Scientist: The target is an acyltransferase from Bacteroidales: MYQFTRFFQLRRKMMQIVMLHINPIKFALYGIKLGKQPRICNHVYLHVHPKSSVTIGDSFTMTSGENFNPLCRNIQGTIYAEREDTVIKIGNHVGMSSTCLWAKREIIIDDHVNIGGDCIIMDSDAHNLDWHVRDSGEMFDATTTMDVHTAACKPIHIGSHVLIGARCIILKGVTIGRGSVIAAGSVVTKSIPENVIAGGNPCRVIKPLDV

The starting binder is this nanobody: EVQLVESGGGLVQPGGSLRLSCAASGRIFKVLNLAWYRQAPGKGRELVAGIFWDGDTDYADSVKGRFTISRDNAKNTLYLQMNSLRPEDTAVYYCAAGWSLIDPEDLYNPELFDYWGQGTLVTVSS

Predicted starting complex, target first:
Amino acid sequence: MYQFTRFFQLRRKMMQIVMLHINPIKFALYGIKLGKQPRICNHVYLHVHPKSSVTIGDSFTMTSGENFNPLCRNIQGTIYAEREDTVIKIGNHVGMSSTCLWAKREIIIDDHVNIGGDCIIMDSDAHNLDWHVRDSGEMFDATTTMDVHTAACKPIHIGSHVLIGARCIILKGVTIGRGSVIAAGSVVTKSIPENVIAGGNPCRVIKPLDV
Amino acid sequence: EVQLVESGGGLVQPGGSLRLSCAASGRIFKVLNLAWYRQAPGKGRELVAGIFWDGDTDYADSVKGRFTISRDNAKNTLYLQMNSLRPEDTAVYYCAAGWSLIDPEDLYNPELFDYWGQGTLVTVSS
């Protein structure tokens, strides 16, 4: 290995150590209740409404951006709690890489969940499905369109010990039952029972797990 | 492997009631989506009612209000309560199970069901 490659790796490690110490403070300043022994690597995009509730349990691991998960390249992880009554609740021993959590209503992740690189978990359509509303230009208030305001949202719940493969999309109203495995690249549009392997777009049960 | 065995068929007068049962083997019953199908003489199989692993139900229009589908995960058993029976309900009734169904419209696609019972005959006549 060339000496220049080693020097570059040393600088990466030093930045990683700095961010590991900064991130718990940053999360606290955004009002996130964070448990013991977090490992939050690199910059995470945070958008936390002051009246929302974001709680994270013990031993939380999150990697973000460059030089961590090769599947993610430079994609930044995101925790986005949009509204005053929005709830994001993450249990103990949860790990994720460059995951986007975008909640308008509620996202609950139970204990021992692992989420693969570059997943999207969003509990809303973000927009109204009726194009007449989208094109109307009608405002709900001074800053919010009727399109965005009336977009459907429904809570998401990821059960304990779930494994989610890389580049999965989890859509509004989905419950993933405990112990299930979601294959990489899946789009989960409907709830998944416990202890199964599921995959595809739309995501379907592939086979039960005998556990 | 799941084996399905129907019971409870028989002869009944119009306006009467019957309760069909489908006993399932194996440990995966709770993750299965289940349905009752029927086949009248000279006709194809048609959906009667379906019940998903999470308890959501769907009924064919011809039986709504008269038939009730239910499941007991502790007993690995699917039920069909048939009330106000009519002669046109005469058919062989089949229990079906599958895990890949996600929408109510999937209940109408018999190819999505992985397991089928042998059937039980229901005859409605005076």

Colleague: All the structures and binding effects we discuss are computed predictions, not measurements.

Scientist: Numbering sequentially along each chain, what happens with K30G in the binder's CDR1 together with D106S in its CDR3?

Colleague: The modelled interface deteriorates sharply. In the starting design, Lys30 forms a salt bridge with the target's Glu194, and Asp106 forms another with its Arg204. With both charges gone, the binder has no reliable placement. The lost bridges are a likely cause, though this design cannot separate their effects. The starting design remains our reference.

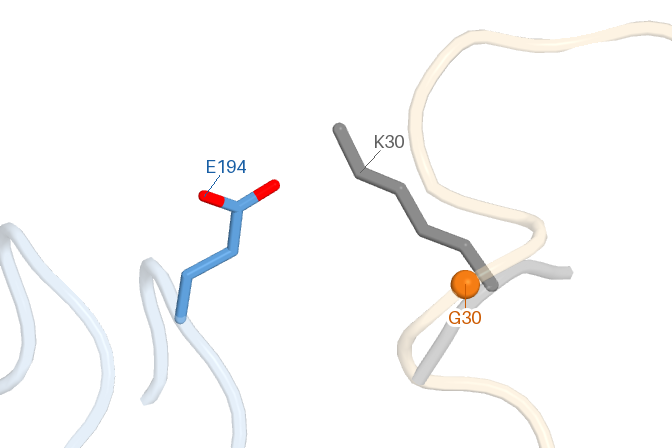
K30G is shown beside the target's Glu194, with the old side chain in gray, the new one in orange and the target in blue. Only one of the repeated predictions is pictured each time, with dashes for its possible hydrogen bonds; the text counts only contacts that most of the models share.

Scientist: What about W99Y, in CDR3?

Colleague: That replacement is predicted to be helpful. Tryptophan rests against the target's Val205 and Pro208 and hydrogen-bonds to the backbone of Ile206. Tyrosine gives up that bond but lies along the whole stretch of Val205, Ile206, Lys207 and Pro208. The smaller ring seems to fit this strand better, even though the binder's Ile102 loses contact with the target's Lys190. This design becomes the reference.

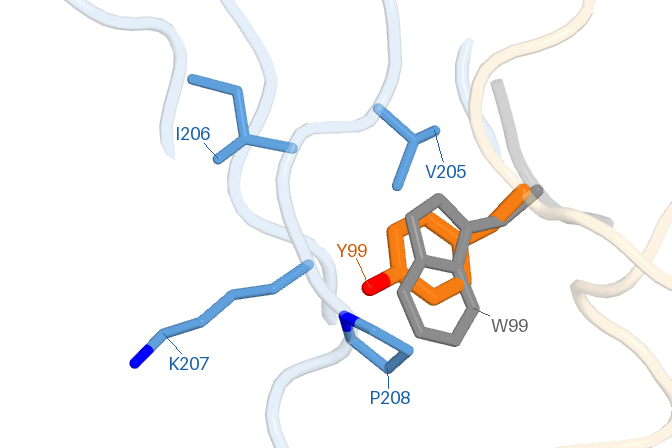
W99Y is shown with target residues Val205, Ile206, Lys207 and Pro208.

Scientist: How does V31T in CDR1 fare?

Colleague: It underperforms in silico, so valine stays. Val31 touches a nonpolar patch made of the target's Pro193, Val196 and Pro208, whereas threonine keeps only Pro193 and Val196. The side chains have similar shapes, so the cost probably comes from putting a hydroxyl where a methyl group suits the surface.

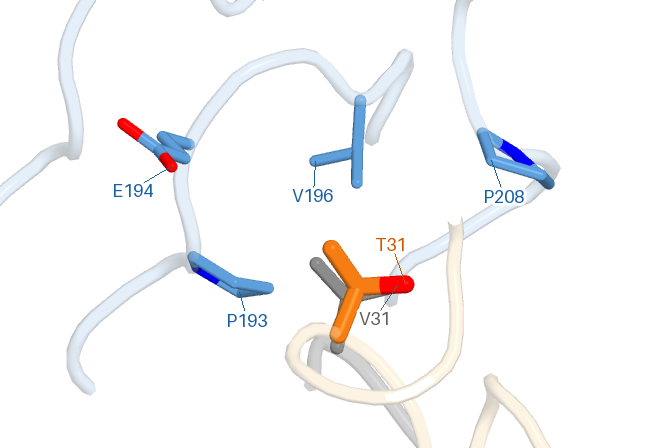
V31T appears among the target's Pro193, Glu194, Val196 and Pro208.

Scientist: And D106G by itself?

Colleague: It is predicted to be very harmful and is dropped. Glycine has no side chain to take over the salt bridge to the target's Arg204, and no dependable binding arrangement emerges. Since the binder's Lys30 is intact here, losing Asp106 is damaging enough alone. The missing charge is the likely reason, perhaps with added flexibility in CDR3.

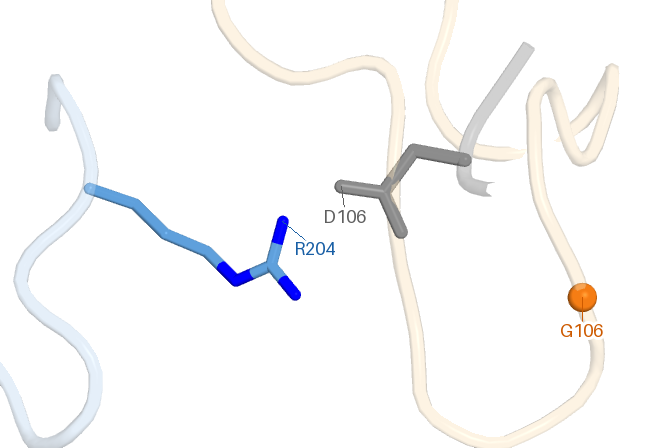
D106G is overlaid on the reference's pose, next to the target's Arg204.

Scientist: Suppose CDR3 takes both S100Q and L101Y.

Colleague: That design falls far below the reference in silico, and neither replacement is kept. The backbone of Ser100 hydrogen-bonds to the target's Arg204, which Leu101 only grazes. With glutamine and tyrosine, the binder's position becomes uncertain. The larger side chains may disturb the loop's fit, but either or both could be responsible.

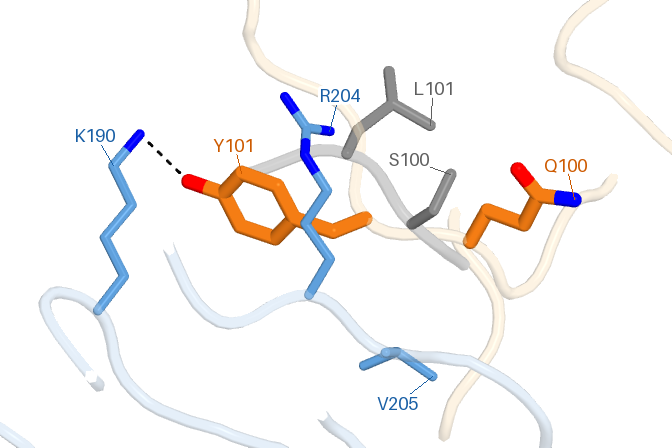
S100Q and L101Y are drawn with the target's Lys190, Arg204 and Val205.

Scientist: Over in CDR2, what does W53D do?

Colleague: The modelled interface deteriorates severely, so the reference stands. Trp53 lays its broad ring against Ser191, Ile192 and Pro193 in a target loop. Aspartate is short and charged, and the variant finds no convincing way to sit on the target. Presumably this loop needs a large, mostly nonpolar surface against it.

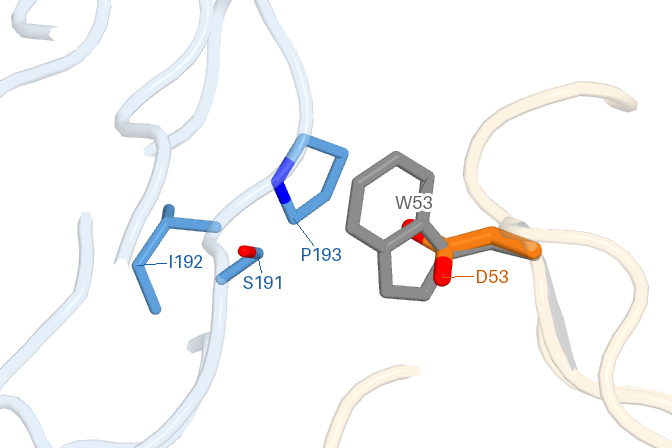
W53D is superimposed on the reference's pose, with the target's Ser191, Ile192 and Pro193.

Scientist: And W53F at the same position?

Colleague: It underperforms the reference in silico, though less drastically than aspartate. Phenylalanine meets the same target residues, Ser191, Ile192 and Pro193, and the binder's Ile102 even regains the target's Lys190. The contacts therefore don't explain the decline. Tryptophan's larger ring may simply cover the loop more fully, and it is retained.

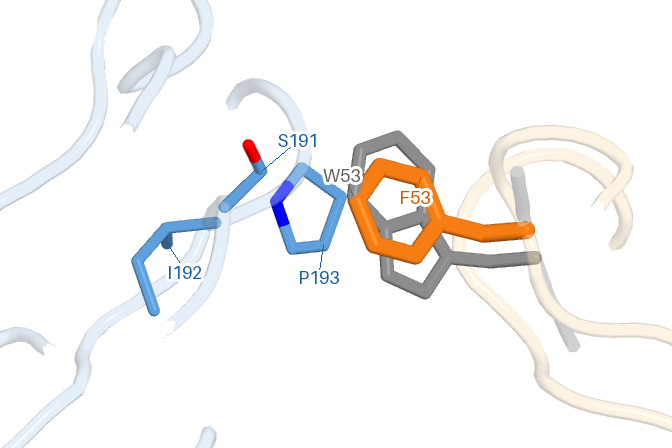
W53F is shown against Ser191, Ile192 and Pro193 of the target.

Scientist: Back in CDR3, what comes of Y99N?

Colleague: A large deterioration of the modelled interface, so Tyr99 stays. Its ring runs along the target strand from Val205 to Pro208, while the asparagine variant cannot be placed with any certainty. Both tryptophan and tyrosine support a defined complex, which suggests that this site needs an aromatic face that a small amide cannot supply.

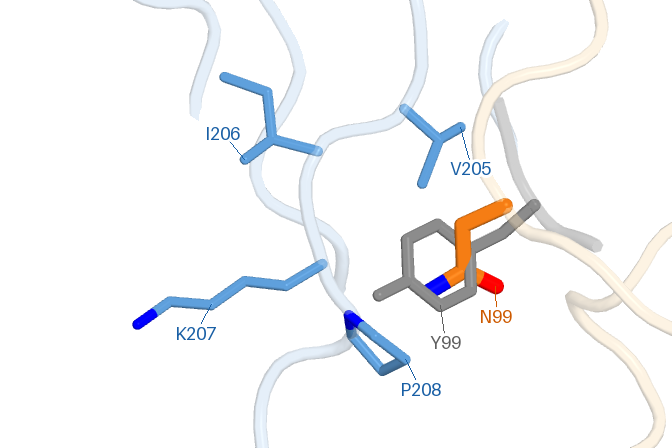
Y99N appears alongside the target's Val205, Ile206, Lys207 and Pro208.

Scientist: How about I102L with L112W, both in CDR3?

Colleague: The modelled interface improves. Ile102 contacts the target's Pro202 and Arg204, and leucine keeps both while also reaching Lys190. Leu112 has no consistent contact, but tryptophan there leans on the target's Arg204, and aromatic rings are generally good partners for arginine. The binder's Ser100 also gains a hydrogen bond to the backbone of the target's Val205. Neither replacement can be credited alone, and both enter the reference.

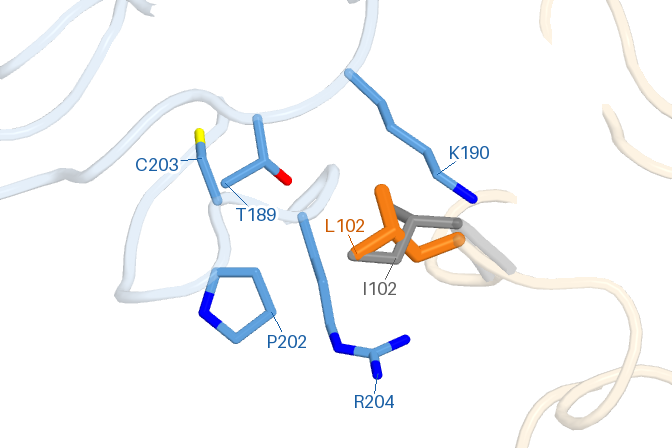
I102L is drawn with the target's Thr189, Lys190, Pro202, Cys203 and Arg204.

Scientist: What if that new leucine changes, with L102P?

Colleague: Proline is predicted to be highly damaging and is not adopted. Where leucine spans the target's Lys190, Pro202 and Arg204, proline leaves the binder without a trustworthy placement. It has less reach, restricts the backbone and lacks an amide hydrogen, any of which could upset this part of CDR3.

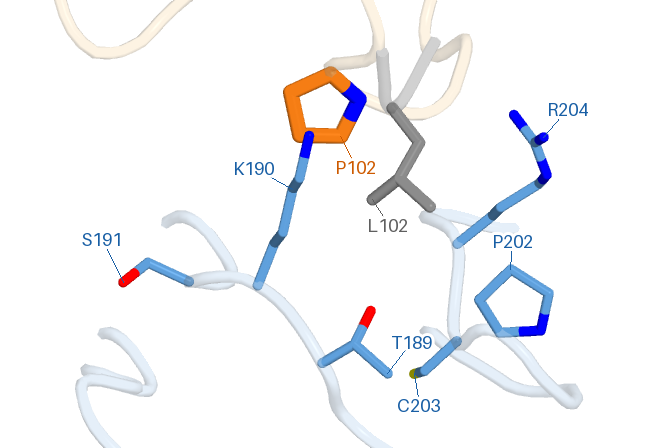
L102P is laid onto the reference's pose, among target residues including Lys190, Pro202 and Arg204.

Scientist: And L102T?

Colleague: In silico, it underperforms the reference. Threonine makes a backbone hydrogen bond to the target's Lys190, and both touches and hydrogen-bonds to Arg204. However, leucine's packing against Lys190 and Pro202 is gone. The new polar bonds apparently do not make up for the lost nonpolar contact, and Leu102 remains.

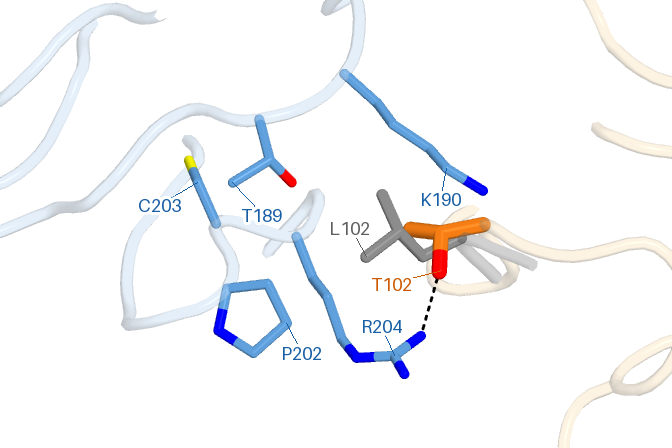
L102T is shown with Thr189, Lys190, Pro202, Cys203 and Arg204 of the target.

Scientist: Further along CDR3, what is the effect of D114N?

Colleague: This design outperforms the reference in silico and takes its place. Neither aspartate nor asparagine holds a lasting contact with the target, so the contacts offer no explanation. Removing a negative charge might alter the loop's conformation or the binder's overall electrostatics, but that is conjecture.

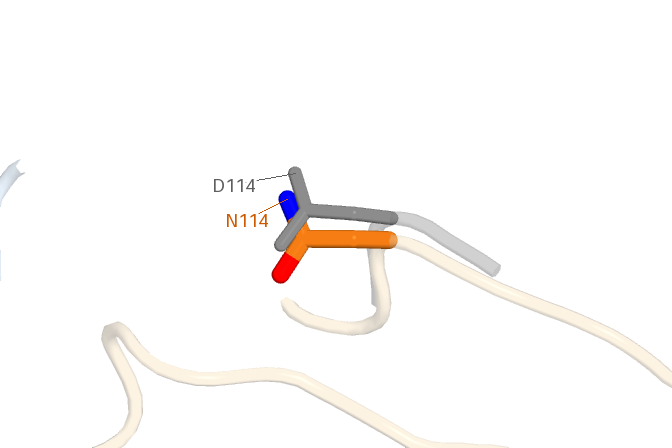
D114N is shown with no target residue near enough to be drawn.

Scientist: What does D106W do?

Colleague: It is predicted to do serious harm, so Asp106 is kept. Aspartate's salt bridge to the target's Arg204 is lost, and the complex is no longer well defined. Tiny glycine and bulky tryptophan both fare badly here, as does the paired design containing serine, which points to the negative charge as the feature that matters.

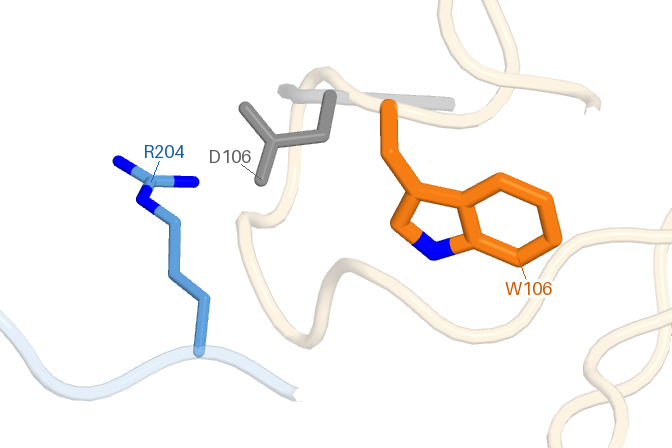
D106W appears beside the target's Arg204.

Scientist: How does S100V compare with the reference?

Colleague: It underperforms by a wide margin in silico, and serine stays. Valine preserves the backbone hydrogen bond to the target's Arg204 but, having no hydroxyl, loses the one to the backbone of Val205. Its branched side chain may also crowd the strand. A need for a small polar residue would fit the earlier glutamine design too.

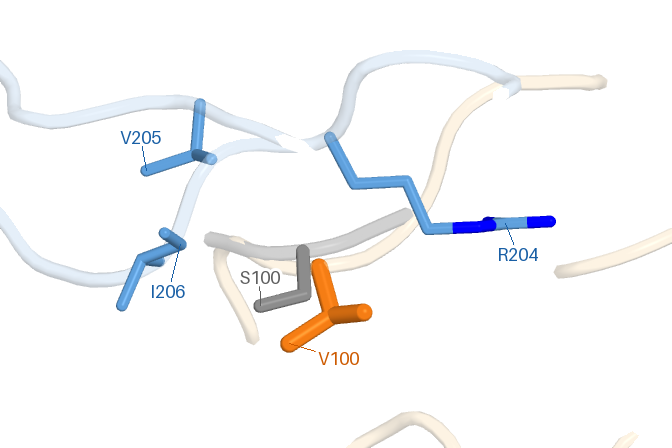
S100V is drawn with the target's Arg204, Val205 and Ile206.

Scientist: And next door, L101F?

Colleague: The modelled interface deteriorates greatly, and the replacement is discarded. Leucine only brushes the target's Arg204, and phenylalanine makes no persistent contact. The larger changes are in its neighbours: Ser100 loses its hydrogen bonds to the target's Arg204 and Val205, and Leu102 loses the target's Pro202. An aromatic ring here probably shifts the loop, which may also apply to the earlier tyrosine.

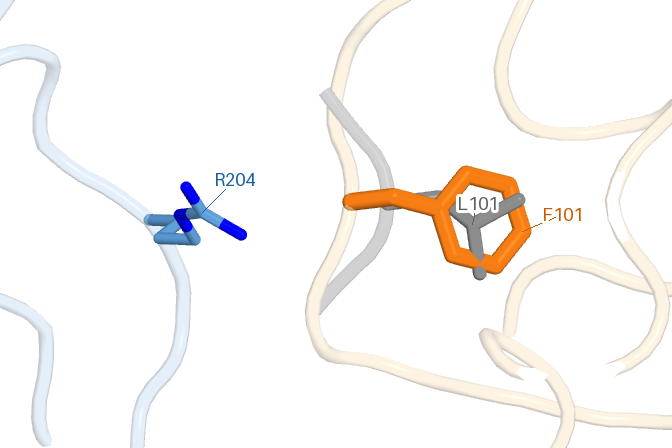
L101F is shown near Arg204 of the target.

Scientist: Which design comes out best overall?

Colleague: The one carrying W99Y, I102L, L112W and D114N. It far outperforms the starting nanobody in silico, and its interface is predicted with confidence.

Its sequence is: EVQLVESGGGLVQPGGSLRLSCAASGRIFKVLNLAWYRQAPGKGRELVAGIFWDGDTDYADSVKGRFTISRDNAKNTLYLQMNSLRPEDTAVYYCAAGYSLLDPEDLYNPEWFNYWGQGTLVTVSS

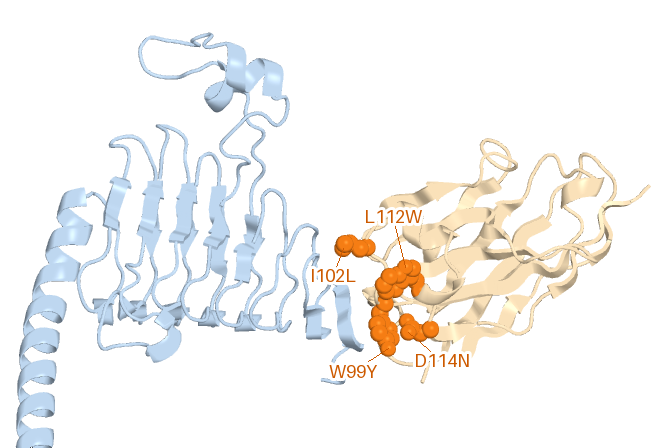
The whole final complex is shown with the target in pale blue, the binder in pale orange and the side chains that differ from the start as orange spheres.

Scientist: So what does this target want from a binder?

Colleague: The predictions favor a CDR3 fitted closely to the target strand from Arg204 to Pro208. On the binder, that means tyrosine at 99, a small hydrogen-bonding serine at 100 and a negative charge at 106. Leu102 and Trp112, favored as a pair, help surround the target's Arg204, and neutral asparagine is preferred to aspartate at 114 for unclear reasons.

Outside CDR3, they favor a broad tryptophan ring at 53 and nonpolar valine at 31, both meeting the target's Pro193. The binder's Ile28 touches the target's Pro208, while Lys30 and Asp103 form salt bridges with the target's Glu194 and Lys190 respectively, though no design isolates those contributions.

The changes to avoid, by these predictions, are removing the charge at 106, losing the rings at 53 or 99, enlarging 100, making 101 aromatic, putting proline at 102, and trading nonpolar side chains for threonine at 31 or 102.